# Side-chain changes in a nanobody against the copper chaperone PCu(A)C

A surface that mixes arginines, aspartates and methionines poses a chemical problem: a binder must cover greasy side chains while compensating charged ones for the water they lose. The target here, the copper chaperone PCu(A)C from an unclassified Leucobacter, presents such a surface across its strands and loops. All structures and effects below are computed, and none is confirmed by experiment.

Target sequence: MLHLEHGWVRAGRDDVTGFFGTLHNSSGLEITVRGGRSPAANAVELHDIIQQHDGRKQMTQLANGITIPAQGSITLAPGGLHGMLIGLDHRLNDGERVQIALETNTAHVELTLTARRRPPTTSL

Starting nanobody: QVQLQESGGGLVQAGGSLRLSCAVSGITFSDSIMYWYRQAPGKQRELVAIIYDDGVEYYADSAKGRFTISRDNTKNTVYLQMDNLKPEDTAVYYCNAEYRGRDYWGQGTQVTVSS

Predicted structure:
């Protein structure tokens, strides 16, 4: 069973935005999250920030998703591993509730996240 | 008096390259997030690439592998290197600055890719 603790989505952006929090797997089996769906966006993807050979840093979709160990957790945070909403149908307002369905190797996990504004320091 | 001025557009044959520039004044550029958008005739404006204030890059699927966004904070300028151009890349290209919760737009530069 996956549960998202301290989940939020970044408000105030057009087109793409990040979502964050800590995924807890309370089950006895590992769970792989490959992506998801949302009525607010064209796509839900998992990304990480990958440093290129020349030192540039690039957001890169994790095609194989992420795997959360049995009884373990994984953190989605600005500046690291994170979720992405791509192709937003409108700019998210502060306080707005956003539905995200994570697609896993076991079951879909429904999330409702609150959009929050943050001052820019690190992307996402 | 925030100003964004794109340059570097033009006519190019398919398979060719162009480098767009956008010079920015009136903000603290190093604190901004810079975007490239494009709009083809009869279509909605679409995101091409983002470069964040810390230098992290994001690319839309249509740009991945062919376009490179970069910034030079000493020149207050963002760039879009476009390689292996295709006729479907024909559009007006706009830069956009996100700064302190506000968006600022340039006037756009035309890119035309002939077959």
């Amino acid at each position: 069973m996956l549960h998202l603790e301290h989940g939020w989505v970044r408000a105030g952006r057009d087109d793409v935005t990040g979502f964050f929090g800590t995924l807890h797997n309370s089950s006895g089996l590992e769970i792989t999250v490959r992506g998801g769906r949302s009525p607010a966006a064209n796509a839900v993807e998992l990304h990480d920030i990958i440093q290129q050979h020349d030192g540039r840093k690039q957001m890169t979709q994790l095609a194989n998703g992420i795997t959360i160990p049995a009884q373990g957790s994984i953190t989605l945070a600005p500046g690291g591993l994170h979720g992405m909403l791509i192709g937003l149908d409108h700019r998210l307002n502060d306080g707005e509730r956003v539905q995200i369905a994570l697609e896993t190797n076991t079951a879909h996990v429904e999330l409702t996240l609150t959009a929050r504004r943050r001052p820019p320091t690190t992307s996402l | 008096q925030v100003q964004l001025q794109e340059s570097g557009g033009g006519l190019v044959q398919a398979g060719g390259s162009l480098r767009l520039s956008c010079a920015v004044s009136g903000i603290t550029f190093s604190d901004s997030i810079m975007y490239w958008y494009r709009q083809a005739p009869g279509k909605q404006r679409e995101l091409v690439a983002i470069i964040y204030d810390d230098g992290v890059e994001y690319y839309a699927d249509s740009a991945k592998g062919r376009f490179t966004i970069s910034r030079d904070n000493t020149k207050n300028t963002v760039y879009l290197q476009m390689d292996n151009l295709k006729p479907e890349d024909t559009a007006v290209y706009y830069c956009n600055a996100e700064y302190r919760g506000r968006d600022y737009w340039g006037q756009g530069t035309q890119v035309t890719v002939s077959s």

Numbering is sequential along each chain, not by antibody convention. Each design changes the baseline, the best binder so far.

## Glu57Asp and Tyr58Phe

In CDR2, binder Glu57 pairs its backbone with target Lys57 and Met59, lies against Gln58 and salt-bridges Arg56. Binder Tyr58 covers target Val16, Met59 and Met84. The changed binder is predicted to be far looser than the baseline.

The pose shifts: Asp57 keeps the bridge and backbone pairing but loses packing, while Phe58 trades target Val16 for His47. Either change could be responsible.

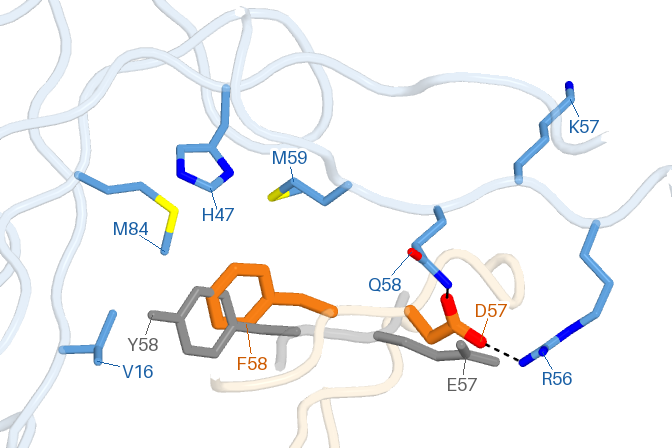
Glu57Asp and Tyr58Phe near target Arg56, Gln58, Met59 and Met84, with old side chains gray, new ones orange and target residues blue. Only one of the repeated predictions is pictured each time, with dashes for its possible hydrogen bonds; some don't hold up in repeat predictions, and the text doesn't count them.

## Tyr35Phe and Asp103Glu

Tyr35 in CDR1 hydrogen-bonds to target Arg13, and Asp103 in CDR3 salt-bridges target Arg91. After these changes, the complex is expected to form about as readily, and the baseline stands.

Phe35 rests against target Arg13, while Glu103 reaches both that arginine and Arg91. The added charge pairing may offset the lost hydrogen bond.

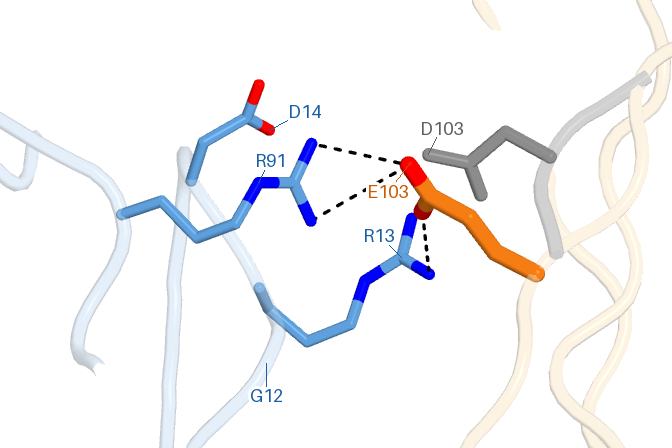
Asp103Glu beside target Arg13, Asp14 and Arg91.

## Tyr52Glu and Gly55Met

In CDR2, Tyr52 leans on target Met59, and Gly55 grazes target Lys57. With both changes introduced, predicted affinity falls sharply.

No reliable pose emerges. Losing an aromatic partner for methionine could matter, as could losing glycine's backbone freedom.

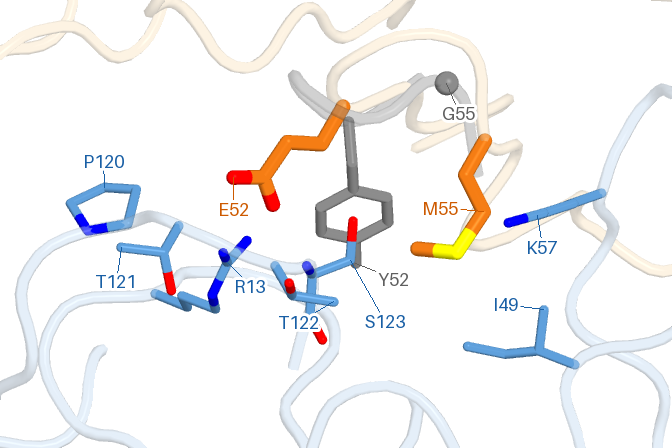
Tyr52Glu and Gly55Met laid onto the earlier pose, near target Ile49, Lys57 and Pro120 to Ser123.

## Tyr35Phe and Tyr58Met

Binder Tyr35 offers its hydroxyl to target Arg13, and binder Tyr58 sits on target Val16, Met59 and Met84. This design is predicted to rank far below the baseline as a binder.

Its placement is uncertain. Tyr35Phe is tolerated alongside Asp103Glu, so suspicion falls on exchanging the rigid ring at 58 for a flexible chain.

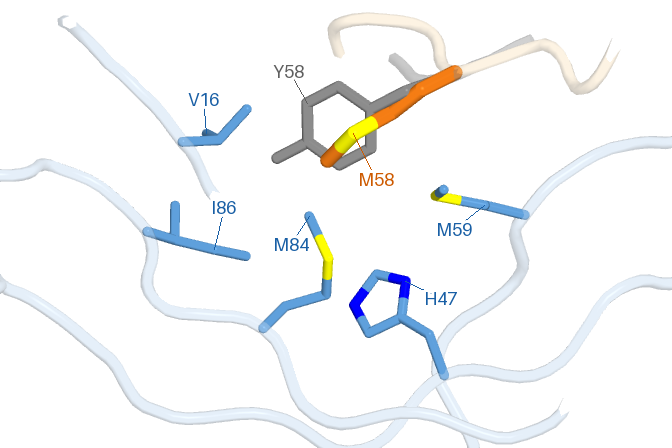
Tyr58Met among target Val16, His47, Met59 and Met84.

## Ile33Asp and Gly101Asp

Ile33 in CDR1 only brushes target Arg10 and Pro120, as Gly101 in CDR3 does target Arg117. In silico, these changes should raise affinity, and the design becomes the baseline.

Asp33 salt-bridges target Arg13, and Asp101 settles against target Arg117. Acids plausibly suit these arginine-rich loops, although the individual contributions cannot be separated.

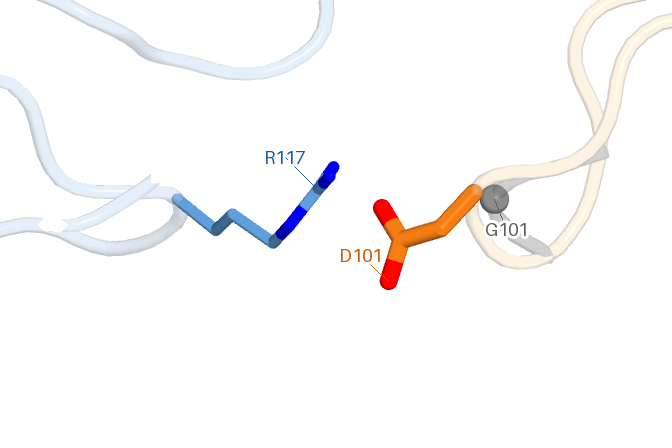
Gly101Asp beside target Arg117.

## Glu98Asp

Glu98 in CDR3 salt-bridges target Arg13 in the starting design, but in this baseline merely skims it and Gly12. The changed binder is predicted to be tighter, and Asp98 is carried forward.

Asp98 restores the bridge to target Arg13. With charge unchanged, the gain probably comes from the shorter chain placing its carboxylate better.

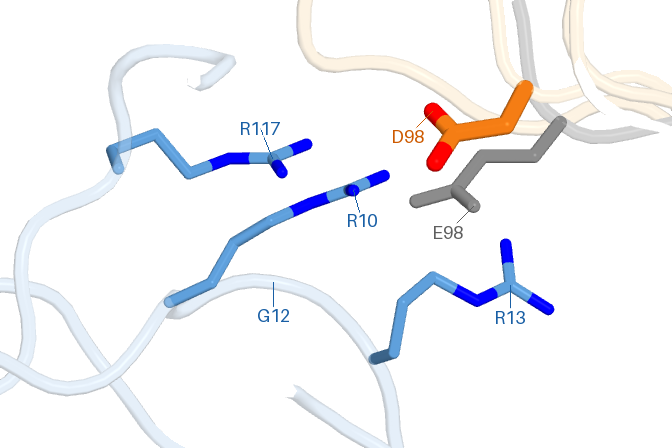
Glu98Asp near target Arg10, Gly12, Arg13 and Arg117.

## Asp98Glu and Asp101Gly

Binder Asp98 pairs with target Arg13, and binder Asp101 now holds target Arg117 through packing, a salt bridge and a backbone hydrogen bond. Upon reverting both, the modelled complex forms far less readily.

Glu98 and Gly101 make only glancing contact. Asp33 remains, so this CDR1 acid apparently cannot stand in for the CDR3 pair.

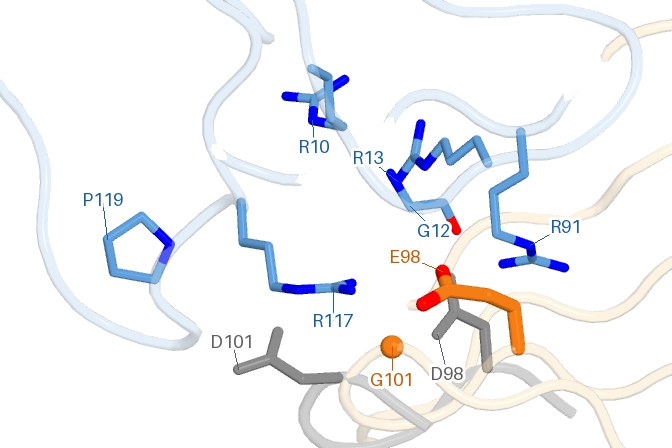
Asp98Glu and Asp101Gly near target Arg13, Arg91 and Arg117.

## Tyr35Asn

Binder Tyr35 both lies against target Arg13 and hydrogen-bonds to it. With asparagine introduced, computed affinity falls.

Asn35 has no consistent target contact. Although polar, it is probably too short to reach the arginine, and it offers no ring surface.

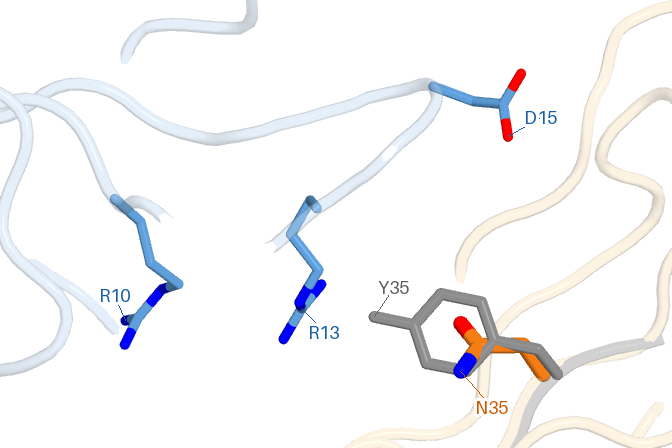
Tyr35Asn near target Arg10, Arg13 and Asp15.

## Tyr58Phe and Tyr59Glu

In CDR2, Tyr58 covers target Val16, Met59 and Met84, while Tyr59 rests on target Gln58. This design is expected to rank far below the baseline.

Phe58 keeps that packing and adds target His47, and Glu59 hydrogen-bonds to target Gln58. Binder Arg45 gains a bridge to target Asp14, and binder Asp101 moves its bridge from target Arg117 to Arg118. These contacts do not explain the drop; the missing hydroxyl at 58 or ring at 59 may contribute.

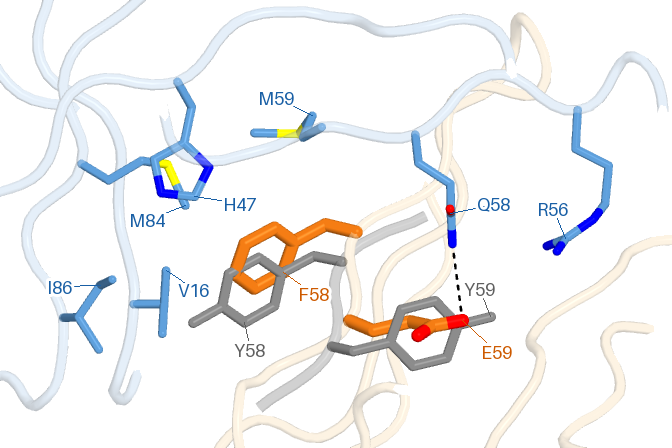
Tyr58Phe and Tyr59Glu near target Val16, His47, Gln58, Met59 and Met84.

## Tyr58Leu

This change affects only the binder ring lying on target Val16, Met59 and Met84. The predicted binding is far looser than the baseline's.

The nanobody cannot be placed with confidence. Hydrophobicity alone seems insufficient here, perhaps because branched leucine cannot reproduce tyrosine's flat face and reach.

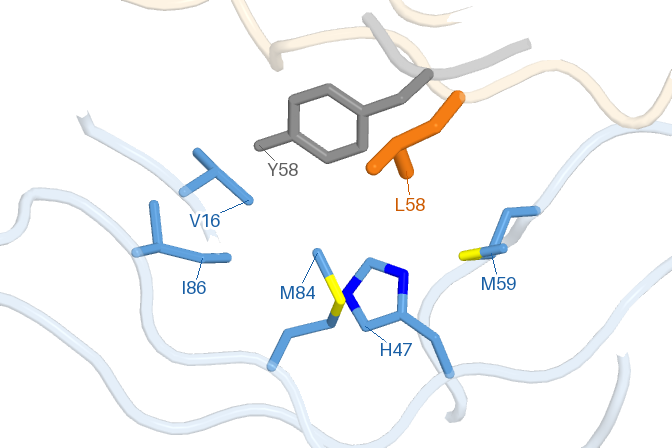
Tyr58Leu among target Val16, Met59, Met84 and Ile86.

## Tyr58Asn and Arg102Gln

Binder Tyr58 occupies the same methionine-rich patch, while Arg102 in CDR3 scarcely reaches target Arg117. With these changes, the complex is predicted to form far less readily.

No dependable geometry results. Given the leucine outcome, losing Tyr58 is the likelier cause, though Arg102Gln is not tested alone.

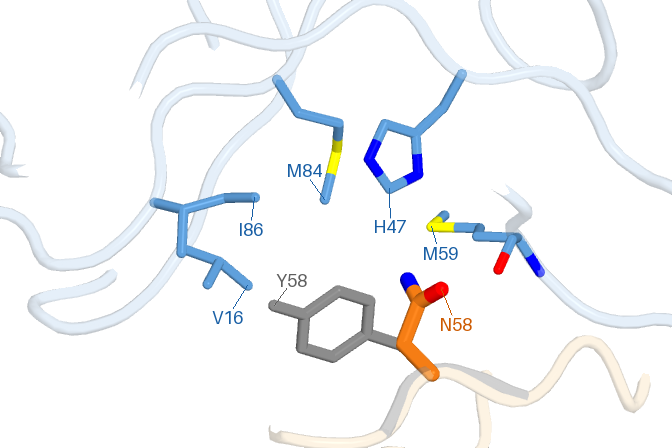
Tyr58Asn laid onto the earlier pose, near target Val16, Met59 and Met84.

## Asp31Ser and Glu57Tyr

Asp31 in CDR1 has no lasting target contact. Binder Glu57 salt-bridges target Arg56 and runs along that residue's strand. With both changes introduced, predicted affinity rises, giving a new baseline.

Ser31 remains uninvolved. Tyr57 gives up the bridge but keeps the backbone pairing, spreads over target Arg56, Lys57 and Gln58, and hydrogen-bonds to the last. The pose shifts: framework Tyr37 moves from target Asp15 to Asp14, which binder Arg45 now bridges, and binder Tyr58 leaves target Val16. Broader packing by Tyr57 is a plausible cause, but neither change is isolated.

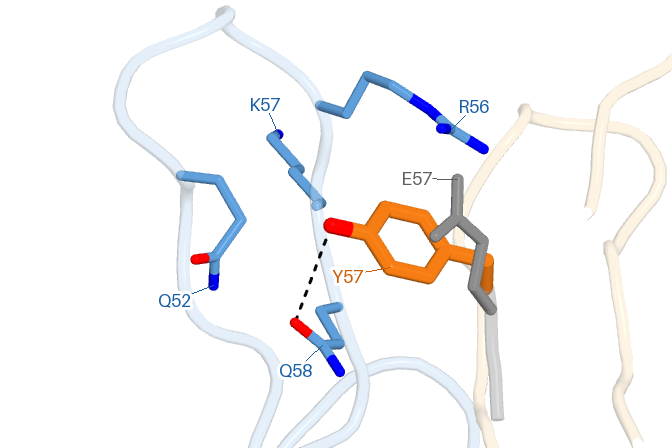
Glu57Tyr beside target Gln52, Arg56, Lys57 and Gln58.

## Tyr57Phe and Tyr58Arg

Binder Tyr57 lines target Arg56 to Gln58, and binder Tyr58 now contacts target His47, Met59 and Met84. The changed binder is predicted to rank far below the baseline.

Its pose is unresolved. A positive charge probably suits the largely nonpolar patch poorly; the cost of removing the hydroxyl at 57 remains unknown.

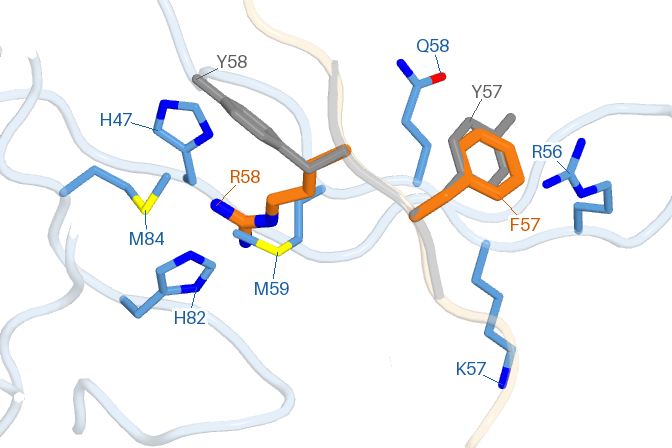
Tyr57Phe and Tyr58Arg laid onto the earlier pose, near target His47, Arg56, Gln58, Met59 and Met84.

## Tyr35Phe

In this baseline, binder Tyr35 rests against target Arg13 without a hydrogen bond. In silico, removing its hydroxyl should lower affinity.

Phe35 preserves the packing, but binder Asn96 loses its hydrogen bond to target Arg13. The hydroxyl may help organize this polar cluster, a role that Asp103Glu or the different surroundings could mask in the earlier design.

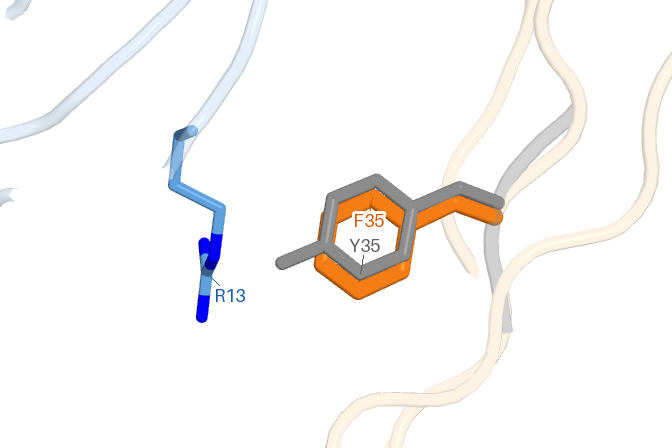
Tyr35Phe beside target Arg13.

## Tyr57Asp

Binder Tyr57 lies across target Arg56, Lys57 and Gln58. With aspartate there, the binder is predicted to be far looser than the baseline.

Asp57 keeps the hydrogen bonds and bridges target Arg56, and binder Val56 gains contact with target Gln58, but the ring's packing disappears. Covering this strand appears to matter more than pairing with its charge, consistent with the earlier Asp57 design.

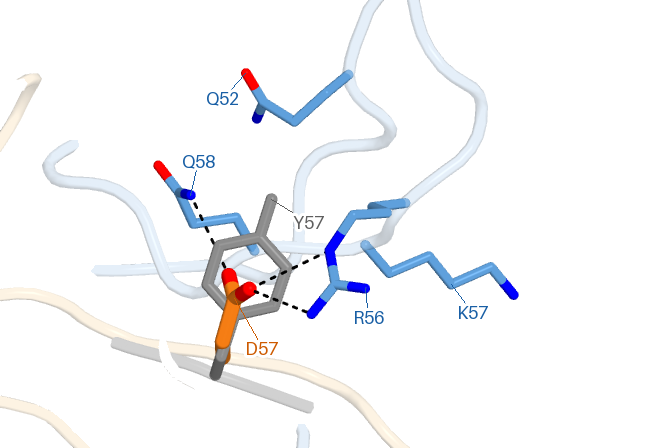
Tyr57Asp beside target Arg56, Lys57 and Gln58.

## Asn96Tyr

Asn96 in CDR3 hydrogen-bonds to target Arg13. Upon its change to tyrosine, the complex is expected to form far less readily.

Tyr96 instead hydrogen-bonds to target Asp14 and Arg91 and presses against the former. Binder Tyr35 moves from target Arg13 to Asp14, and binder Tyr37 from target Asp14 to Asp15. Although binder Asp33 regains its bridge to target Arg13, the bulky ring probably disrupts a better-fitting arrangement.

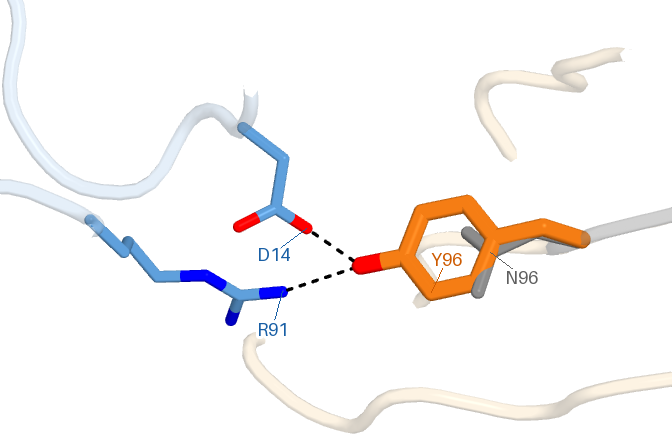
Asn96Tyr near target Asp14 and Arg91, with the old binder laid onto the new pose.

## Asp31Ser, Ile33Asp, Glu57Tyr, Glu98Asp and Gly101Asp together

The best design carries these five changes. It is predicted to bind far better than the starting nanobody, with a confidently modelled interface.

Final sequence: QVQLQESGGGLVQAGGSLRLSCAVSGITFSSSDMYWYRQAPGKQRELVAIIYDDGVYYYADSAKGRFTISRDNTKNTVYLQMDNLKPEDTAVYYCNADYRDRDYWGQGTQVTVSS

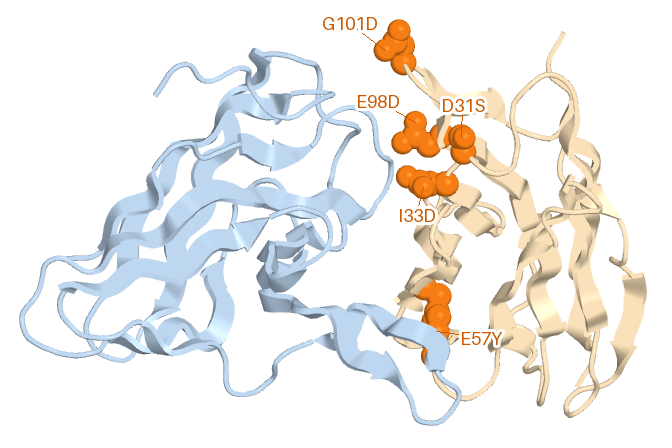
The final complex, with the target pale blue, the binder pale orange and side chains that differ from the start as orange spheres.

Along the target's strands, the predictions favor an aromatic CDR2. Binder Tyr57 combines backbone pairing with broad coverage of target Arg56 to Gln58, while binder Tyr52, Val56 and Tyr58 surround target Met59. Every design replacing Tyr58 fares far worse, although only leucine is tested alone.

At the target's loops, they favor short acids in CDR3: Asp98 for target Arg13, Asp101 for target Arg117 or Arg118, and Asp103, where glutamate may also serve, for target Arg13 and Arg91. Binder Tyr35 and the small polar Asn96 also support target Arg13, while framework Tyr37, Arg45 and Leu47 hold target Asp14 to Val16.

The predictions argue against trading CDR2 rings for smaller or charged side chains, trimming Tyr35, or placing a bulky ring at binder position 96, even when the change brings new polar contacts.